# Mutating a nanobody against a clostridial L,D-transpeptidase

The surface this nanobody covers consists mostly of β-strands and their adjoining loops, where nonpolar side chains lie among charged ones and stretches of backbone are open to hydrogen bonding. It belongs to an L,D-transpeptidase from a Clostridia bacterium. All structures and binding outcomes here are computational predictions, and none has been tested by experiment.

Target sequence, possibly a single domain of the enzyme: MSRVVIQLSKAQLRIEKEDGTSLVFPVGVGRPDSPTRTGTFEIIGKETGVKRSAGTRTIYISMYGKICGIFGTAQARAVGRPTTRGCIAMLNKDIEVIYDMVDVGDMVEIIP

Starting nanobody: EVQLVESGGGLVQAGGSLRLSCVASGIAVSTSNLAWYRQPPGNERDWVATIVGTATLYADSVKGRFTVSRDNAKNTLYLQMNSLEPEDTATYYCWDLRSKIWGQGTLVTVSS

Modelled complex:
Amino acid sequence: MSRVVIQLSKAQLRIEKEDGTSLVFPVGVGRPDSPTRTGTFEIIGKETGVKRSAGTRTIYISMYGKICGIFGTAQARAVGRPTTRGCIAMLNKDIEVIYDMVDVGDMVEIIP
Amino acid sequence: EVQLVESGGGLVQAGGSLRLSCVASGIAVSTSNLAWYRQPPGNERDWVATIVGTATLYADSVKGRFTVSRDNAKNTLYLQMNSLEPEDTATYYCWDLRSKIWGQGTLVTVSS
């Protein structure tokens, strides 16, 4: 079971396997006028062939009764900074790596 | 301890319908977060649908055609599959988000 931590202040996602290995990726986080909520949230869905034109993967999470996600993007400017309306953006190549490391029911921790 | 048993699979023509059942023991379906996955022949398991509390979420490929429901009296999760297509051919599994337990699966074959 992999542990996922998103640190908003660094605009980074860290994923740790039980064997102690970890990976760090830049992410797009919510803009100041539409911030990403902090807390621990459950993954409730995941799929390929996402609706956004350039996104290759989506991981859905439940955030206080609203559905948000970690979604793929082809735009390098979309990650590493507060660019979204609250969901989390990852480069397609990066989300493709973590997609295979998580399951529905895993938890995502979002911290400041 | 937690056991999930899927049933209701079979051979059906394109355009047809099937209802799958997942009978649970060791957990109460009424208060459990549960999902359906499917594994097409020779491919990885794909997420299909999740029920969390009263909310349901569906993969794009099945939205509008599949419906998840609970029968609390029978401690059973259902997947109603309508307008079946050949690409829906797969072994279907139910999944308990908390315990991370799979059922043994039920095969659905959709012929053209």
């Amino acid at each position: 079971m992999s542990r996922v931590v998103i640190q908003l202040s660094k605009a980074q996602l860290r994923i740790e396997k039980e064997d102690g290995t970890s990976l760090v990726f830049p992410v797009g986080v919510g803009r100041p006028d539409s911030p990403t909520r902090t807390g621990t949230f459950e993954i409730i869905g995941k799929e390929t062939g996402v609706k956004r034109s350039a996104g290759t993967r989506t991981i859905y999470i439940s955030m206080y009764g609203k559905i948000c996600g970690i979604f793929g993007t082809a735009q390098a400017r979309a990650v590493g900074r507060p660019t979204t309306r609250g969901c989390i953006a990852m480069l397609n190549k990066d989300i493709e790596v973590i997609y295979d490391m998580v399951d529905v029911g895993d938890m995502v921790e979002i911290i400041p | 301890e937690v056991q999930l048993v899927e049933s209701g699979g079979g051979l059906v023509q394109a355009g047809g319908s099937l209802r799958l059942s997942c009978v649970a023991s060791g957990i109460a379906v009424s208060t459990s977060n549960l999902a359906w996955y499917r594994q097409p022949p020779g491919n990885e398991r794909d997420w299909v649908a999740t029920i969390v509390g009263t909310a349901t979420l569906y993969a794009d490929s099945v939205k509008g055609r599949f419906t998840v429901s609970r029968d609390n009296a029978k401690n059973t999760l259902y997947l109603q599959m309508n307008s079946l297509e050949p690409e829906d051919t797969a072994t279907y599994y139910c999944w308990d988000l908390r315990s991370k337990i799979w059922g043994q699966g039920t095969l659905v074959t959709v012929s053209s």

Residues are numbered sequentially along each chain, not by an antibody scheme.

In the starting model, the binder's Asn33 in CDR1 hydrogen-bonds to target Glu42. In CDR2, Thr50, Val52 and Leu57 gather around target Ile44. CDR3 supplies Trp95, Leu97 and Lys100, which meet the target's Val104 to Asp106, and the framework adds Tyr37, Trp47 and Asp60. Each variant carries one new mutation in the binder and is compared with the running best, initially this design.

## V52A

What happens when Val52 in CDR2 is trimmed to alanine?

Computed binding goes up. Valine rests against target Ile44, whereas alanine only grazes it, so the contacts alone do not explain the gain. Perhaps the smaller side chain lets its neighbours settle more comfortably. V52A is carried forward.

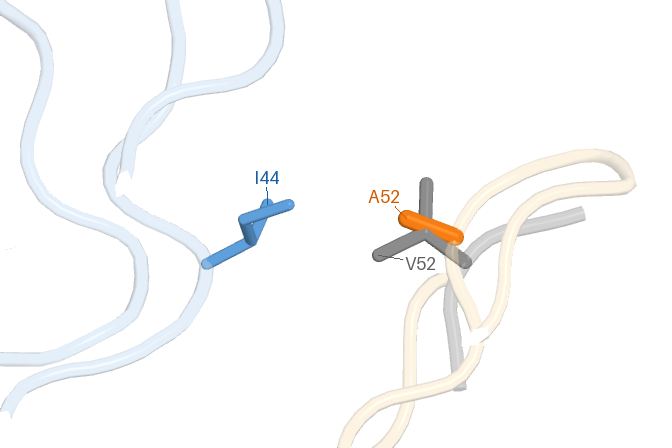
V52A beside target Ile44, with the old side chain in gray, the new one in orange and target residues in blue. The close-ups each come from a single predicted structure, whose polar contacts are dashed; some don't hold up in repeat predictions, and the text doesn't count them.

## A59H

How does the design fare with histidine in place of Ala59 in CDR2?

Predicted affinity decreases sharply. Alanine just brushes target Glu47, and histidine makes fuller contact with it. More contact need not be favorable: the ring may be too bulky for this spot. Ala59 stays.

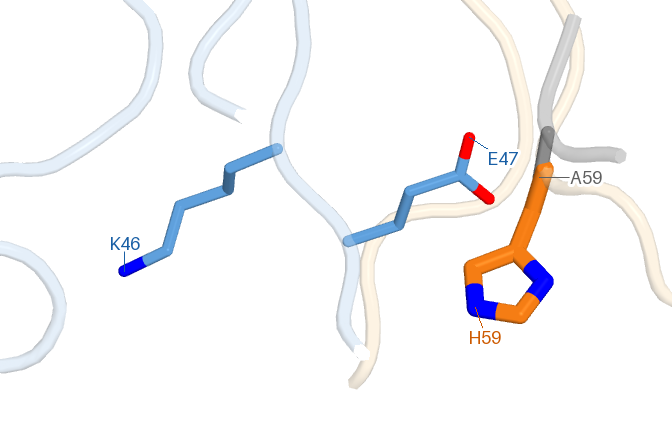
A59H with target Lys46 and Glu47.

## L57V

Leu57 in CDR2 is shortened to valine. Which way does the prediction move?

Predicted affinity increases. Leucine touches target Ile44, Tyr60 and Ile67, while valine keeps Ile44 and Tyr60 but no longer reaches Ile67. A compact nonpolar side chain may fit this hydrophobic patch with less strain. L57V joins V52A in the running best.

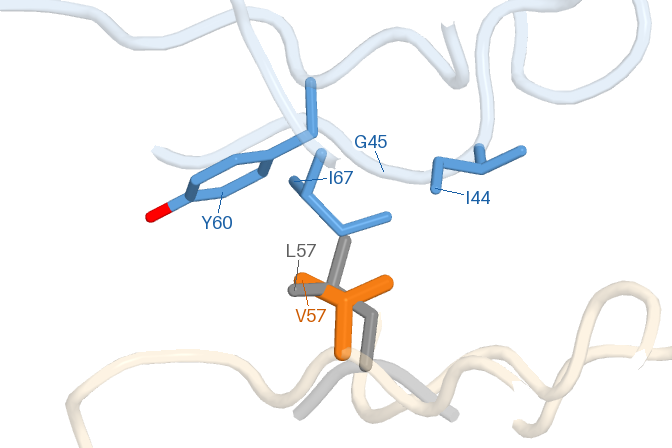
L57V with target Ile44, Gly45, Tyr60 and Ile67.

## A55L

What follows from enlarging Ala55 in CDR2 to leucine?

Computed binding goes up. Alanine makes only glancing contact with target Ile67, but leucine lies across Gly65, Lys66 and Ile67. The binder's Val57 now reaches Ile67 as well. The gain plausibly comes from burying more nonpolar surface, and the running best now carries V52A, A55L and L57V.

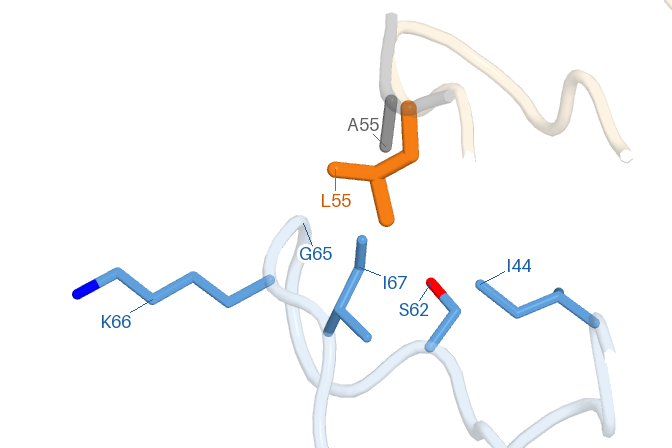
A55L with target Ile44, Ser62, Gly65, Lys66 and Ile67.

## K100Y

What is the effect of exchanging Lys100 in CDR3 for tyrosine?

Computed binding goes down steeply. Lysine forms a salt bridge with target Asp106, and with tyrosine the model finds no reliable way to dock the binder. An uncharged ring cannot reproduce the ion pair, which is the likely cause. Lysine is retained.

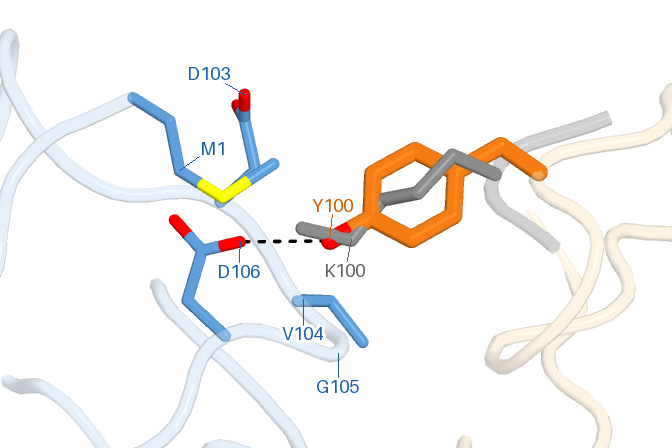
K100Y with target Met1, Asp103, Val104, Gly105 and Asp106.

## L97N

Leu97 in CDR3 becomes asparagine, similar in size but polar. What is the result?

Predicted affinity is essentially unchanged. Leucine sits against target Glu42, Ile44, Val104 and Gly105. Asparagine keeps the Gly105 contact and hydrogen-bonds to Glu42, against which the binder's Asn33 now also nestles. The polar gain seems to offset the lost hydrophobic contact, and the running best keeps leucine.

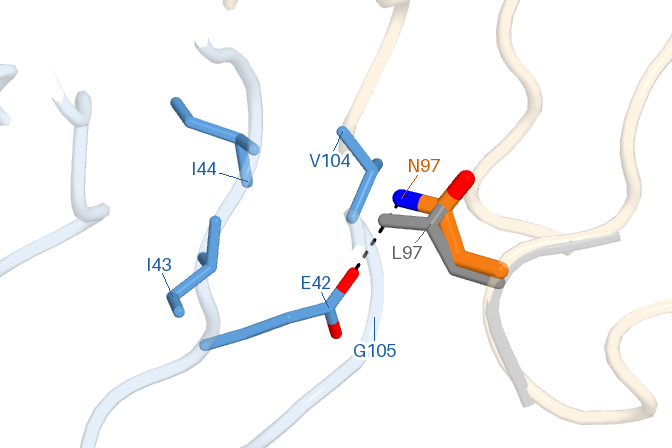
L97N with target Glu42, Ile43, Ile44, Val104 and Gly105.

## L55D

How does aspartate compare with Leu55 in CDR2?

Predicted affinity decreases. Aspartate hydrogen-bonds to the backbone of target Gly65 and still touches Ile67, but lets go of Lys66. Elsewhere, the binder's Val57 loses target Ile67, while its Trp47 and Trp95 lose their respective contact and backbone hydrogen bond with target Val104. Binder Asp60 picks up target Val50. The new interactions apparently do not repay the losses and the cost of placing a charge beside a nonpolar patch, so leucine stays.

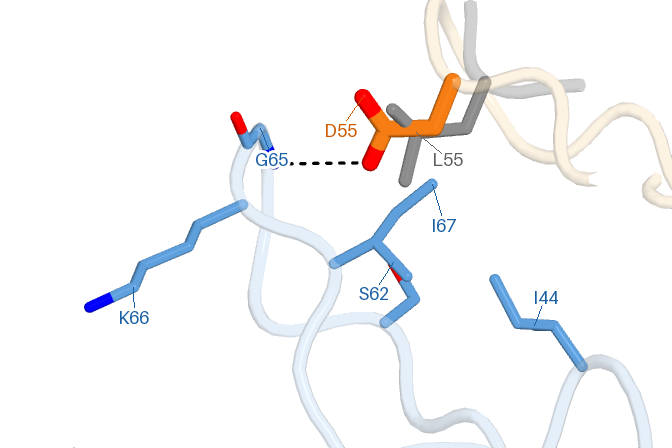
L55D with target Ile44, Ser62, Gly65, Lys66 and Ile67.

## K100D

What happens when aspartate reverses the charge of Lys100 in CDR3?

There is a large decrease in predicted affinity. The salt bridge to target Asp106 is gone, and the binder has no dependable modelled position. A negative charge facing another would be expected to repel, although tyrosine suggests that losing the bridge is damaging enough. The mutation is discarded.

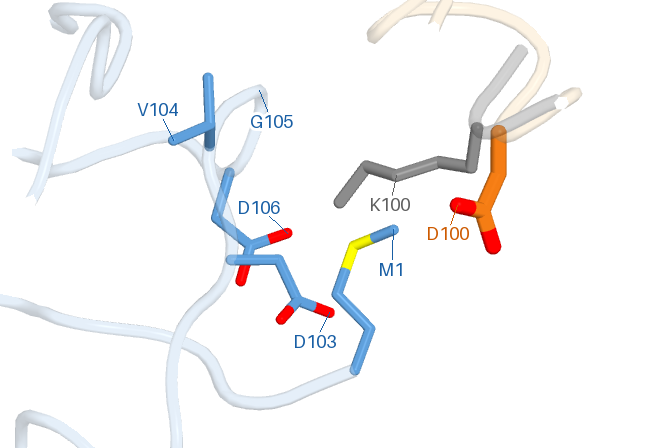
K100D, with the variant laid onto the earlier design's pose, near target Met1, Asp103, Val104, Gly105 and Asp106.

## K100H

What does histidine do in place of Lys100?

Computed binding goes down by a wide margin. Histidine only skims target Met1, Val104 and Asp106, and forms no salt bridge. It is shorter than lysine and mostly uncharged at neutral pH, which probably makes it a poor partner for Asp106. The running best is unchanged.

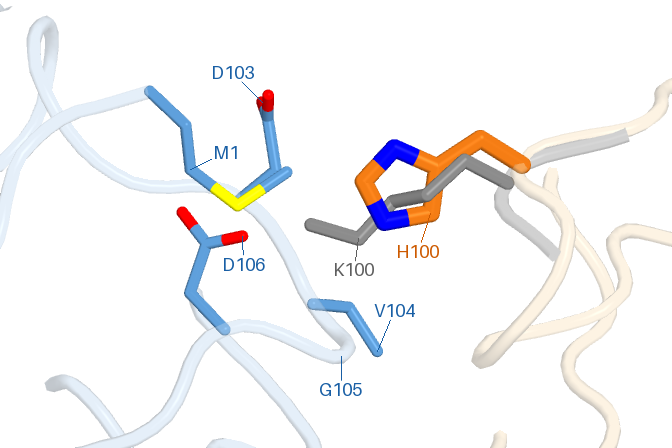
K100H with target Met1, Asp103, Val104, Gly105 and Asp106.

## V57R

Val57 in CDR2 is replaced by arginine. How does the prediction respond?

Predicted affinity decreases greatly. Arginine hydrogen-bonds to target Tyr60 and touches both it and Ile67, but gives up valine's contact with Ile44. A long, charged side chain seems ill suited to a patch where even leucine does less well than valine. Val57 remains.

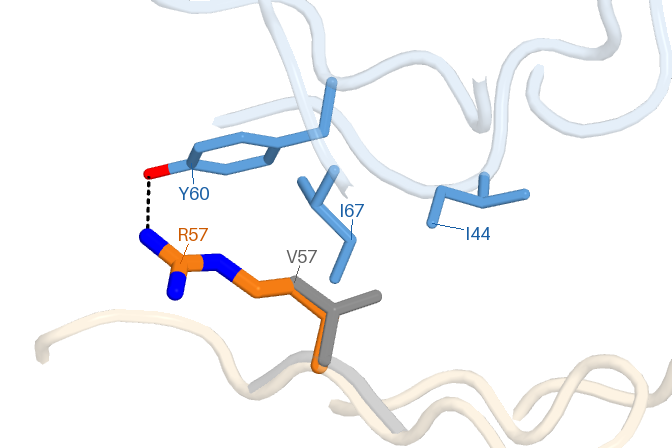
V57R with target Ile44, Tyr60 and Ile67.

## T54D

What comes of turning Thr54 in CDR2 into aspartate?

Computed binding holds about level. Neither side chain makes a lasting contact with the target, so the added charge presumably faces solvent. Threonine is kept.

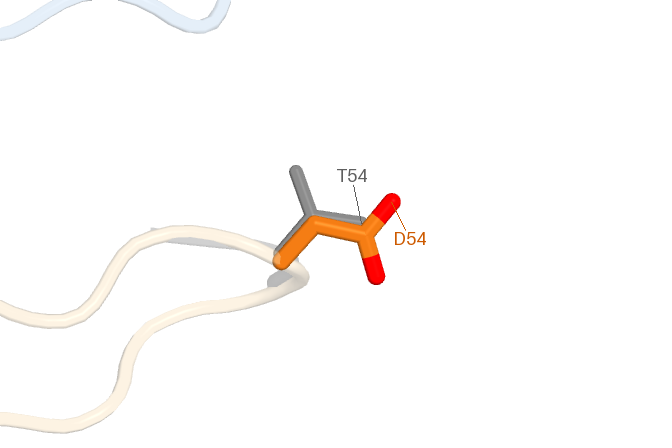
T54D, with no target residue close enough to be drawn.

## K100L

How does the binder fare with leucine at Lys100 in CDR3?

Predicted affinity decreases drastically, and the model cannot place the binder with confidence. Leucine can mimic some of lysine's hydrocarbon stem, but lacks the charged tip that pairs with target Asp106. The tip appears to be what matters, and lysine stays.

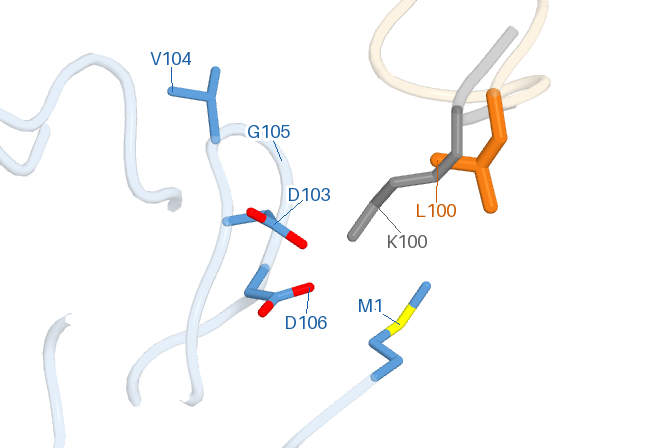
K100L with target Met1, Asp103, Val104, Gly105 and Asp106.

## L97R

What is the outcome when arginine replaces Leu97 in CDR3?

Computed binding goes down heavily. Leucine's contacts with target Glu42, Ile44, Val104 and Gly105 give way to an uncertain binding arrangement, so no new contacts can be read. Arginine might in principle pair with Glu42. Since polar asparagine is tolerated, the trouble more likely lies in arginine's length or charge than in polarity itself. Leu97 is retained.

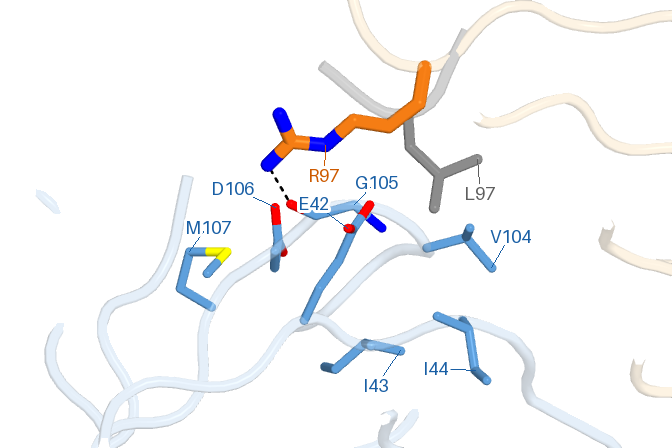
L97R with target Glu42, Ile43, Ile44, Val104, Gly105, Asp106 and Met107.

## N33T

Asn33 in CDR1 becomes threonine, another small polar residue. What changes?

Predicted affinity decreases a great deal. Asparagine hydrogen-bonds to target Glu42, while threonine holds no steady contact, perhaps because its hydroxyl falls short. The effects spread: binder Tyr37 leaves target Val104, binder Trp95 trades its backbone hydrogen bond with Val104 for simple contact, and the salt bridge from binder Lys100 to target Asp106 breaks. Asn33 may therefore help position the whole binder, and it stays.

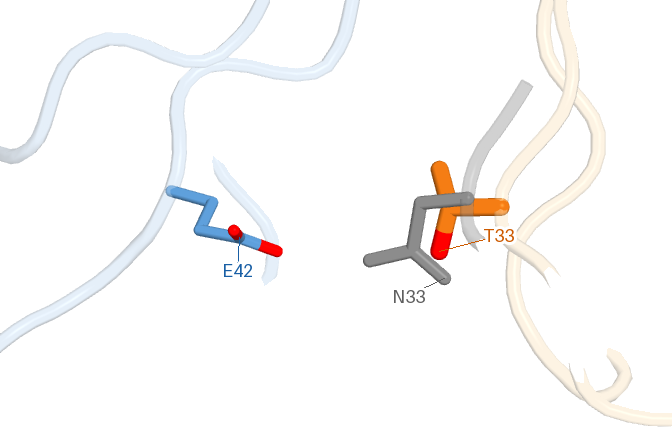
N33T beside target Glu42.

## A59G

What happens when Ala59 in CDR2 loses its methyl group to become glycine?

Predicted affinity stays much the same. Both residues only lightly touch target Glu47, and the binder's Asp60 gains a contact with target Val50. Together with the histidine variant, this suggests that position 59 mainly needs to be small. The running best keeps alanine.

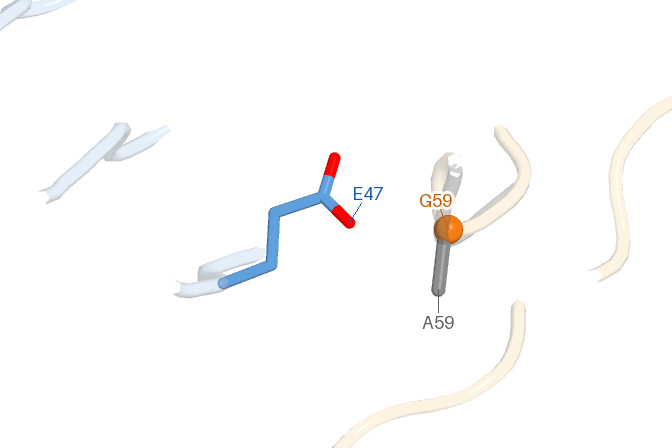
A59G beside target Glu47.

## V57F

How does phenylalanine compare with Val57 in CDR2?

Computed binding goes down sharply. The ring keeps target Ile44, Tyr60 and Ile67 and adds Gly45, and binder Lys100 gains a hydrogen bond to the backbone of target Gly105. However, binder Trp47 loses target Glu47, and binder Leu55 loses target Gly65 and Lys66. The ring seems to make room for itself at its neighbours' expense, so valine is kept.

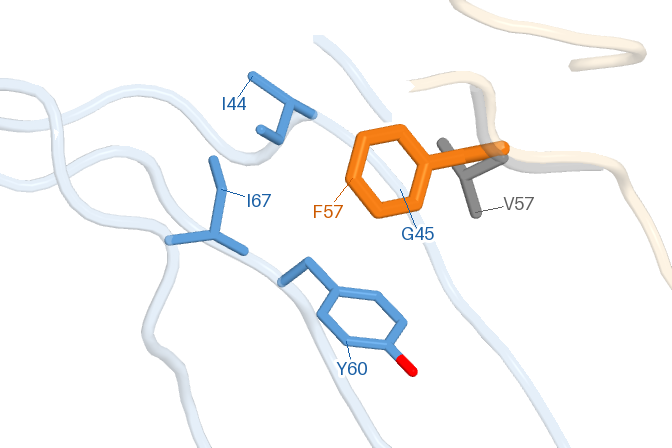
V57F, with the old binder laid onto the new pose, near target Ile44, Gly45, Tyr60 and Ile67.

## L55N

What does asparagine do in place of Leu55 in CDR2?

Computed binding goes down. Like aspartate, asparagine hydrogen-bonds to the backbone of target Gly65 and touches Ile67 but not Lys66. The binder's Val57 again loses Ile67. Because asparagine is neutral, the shared weakness is probably the loss of nonpolar contact more than charge. Leucine remains.

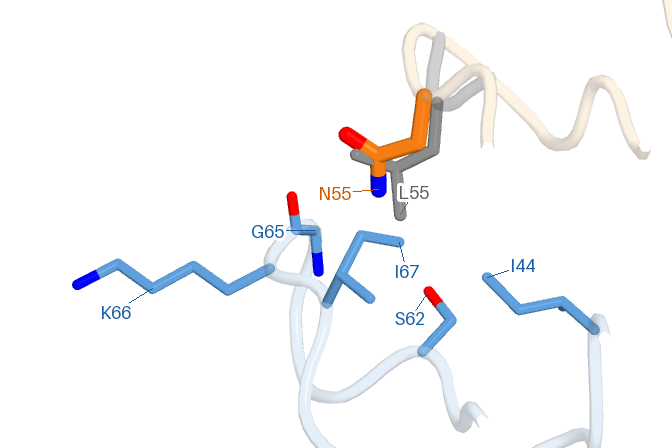
L55N with target Ile44, Ser62, Gly65, Lys66 and Ile67.

## K100V

Lys100 in CDR3 is changed to valine. Where does that leave the design?

The decrease in predicted affinity is large, and no trustworthy docked structure emerges. Short and uncharged, valine cannot form the salt bridge with target Asp106. Every replacement tried here shares that loss, making it the likeliest explanation. Lys100 stays.

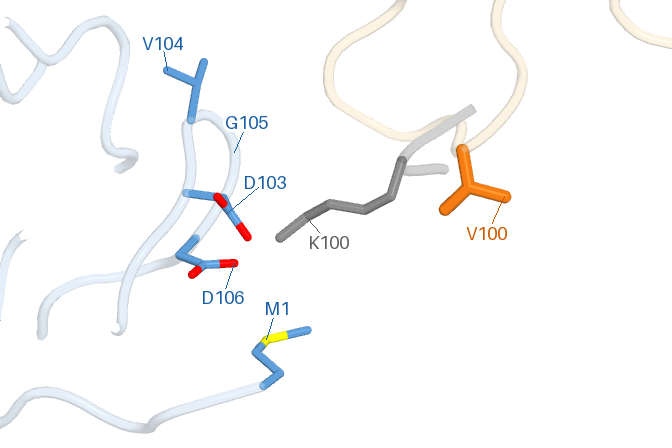
K100V with target Met1, Asp103, Val104, Gly105 and Asp106.

## L55Y

What is the effect of tyrosine at Leu55 in CDR2?

Computed binding goes down steeply. Tyrosine keeps contact with target Gly65 and Ile67 but loses Lys66. That modest change does not account for the size of the drop, though a large, rigid ring may fit poorly where leucine can adapt. The mutation is not carried forward.

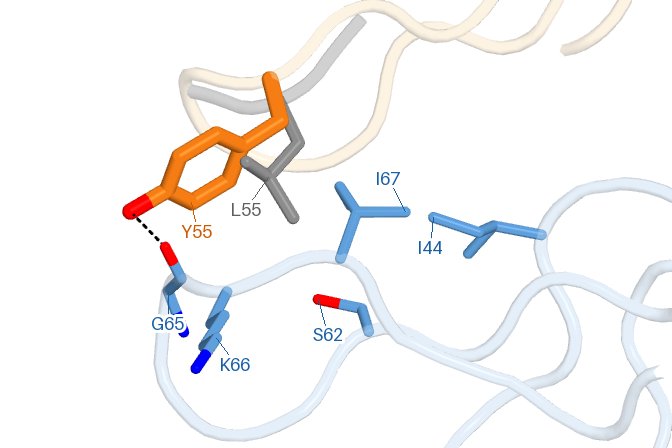
L55Y with target Ile44, Ser62, Gly65, Lys66 and Ile67.

## The final design

The best design overall carries V52A, A55L and L57V, all in CDR2. Its predicted affinity is far higher than that of the starting nanobody, and its interface is modelled with confidence.

Final sequence: EVQLVESGGGLVQAGGSLRLSCVASGIAVSTSNLAWYRQPPGNERDWVATIAGTLTVYADSVKGRFTVSRDNAKNTLYLQMNSLEPEDTATYYCWDLRSKIWGQGTLVTVSS

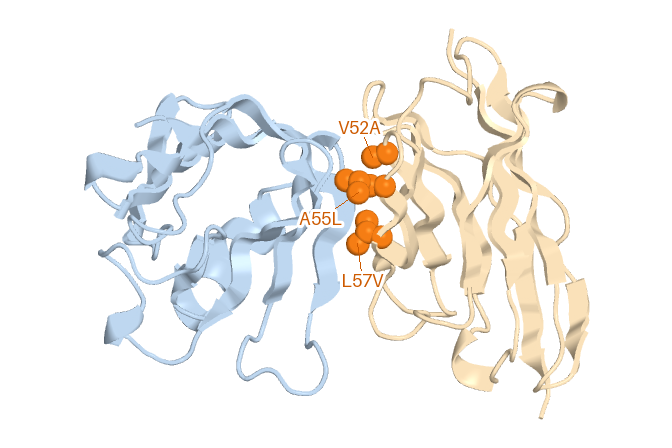
The whole final complex, with the target in pale blue, the binder in pale orange and the side chains that differ from the start as orange spheres.

## What this target wants from a binder

The predictions favor keeping two polar anchors: binder Lys100, which pairs with target Asp106, and binder Asn33, which hydrogen-bonds to target Glu42. Every substitution tried at either position greatly decreases predicted affinity.

Around target Ile44, Tyr60 and Ile67, they favor nonpolar side chains of the proper size: alanine at binder position 52, valine at 57 and leucine at 55. Position 59 suits alanine or glycine, position 97 accepts leucine or asparagine, and position 54, off the interface, tolerates threonine or aspartate.

The binder's Tyr37 and Trp47 rest on target Val104, with Trp47 also covering Gly45 to Glu47 and Tyr60. Binder Thr50, Asp60 and Trp95 hydrogen-bond to the target backbone at Ile44, Lys51 and Val104, respectively. These residues support the modelled interface, but none is mutated here, so their individual importance is untested.

The predictions disfavor the rings tried at binder positions 55, 57 and 59, arginine at 57 or 97, and short polar side chains at 55. On this surface, an extra contact or hydrogen bond is no assurance of higher computed binding, especially when it displaces a neighbour.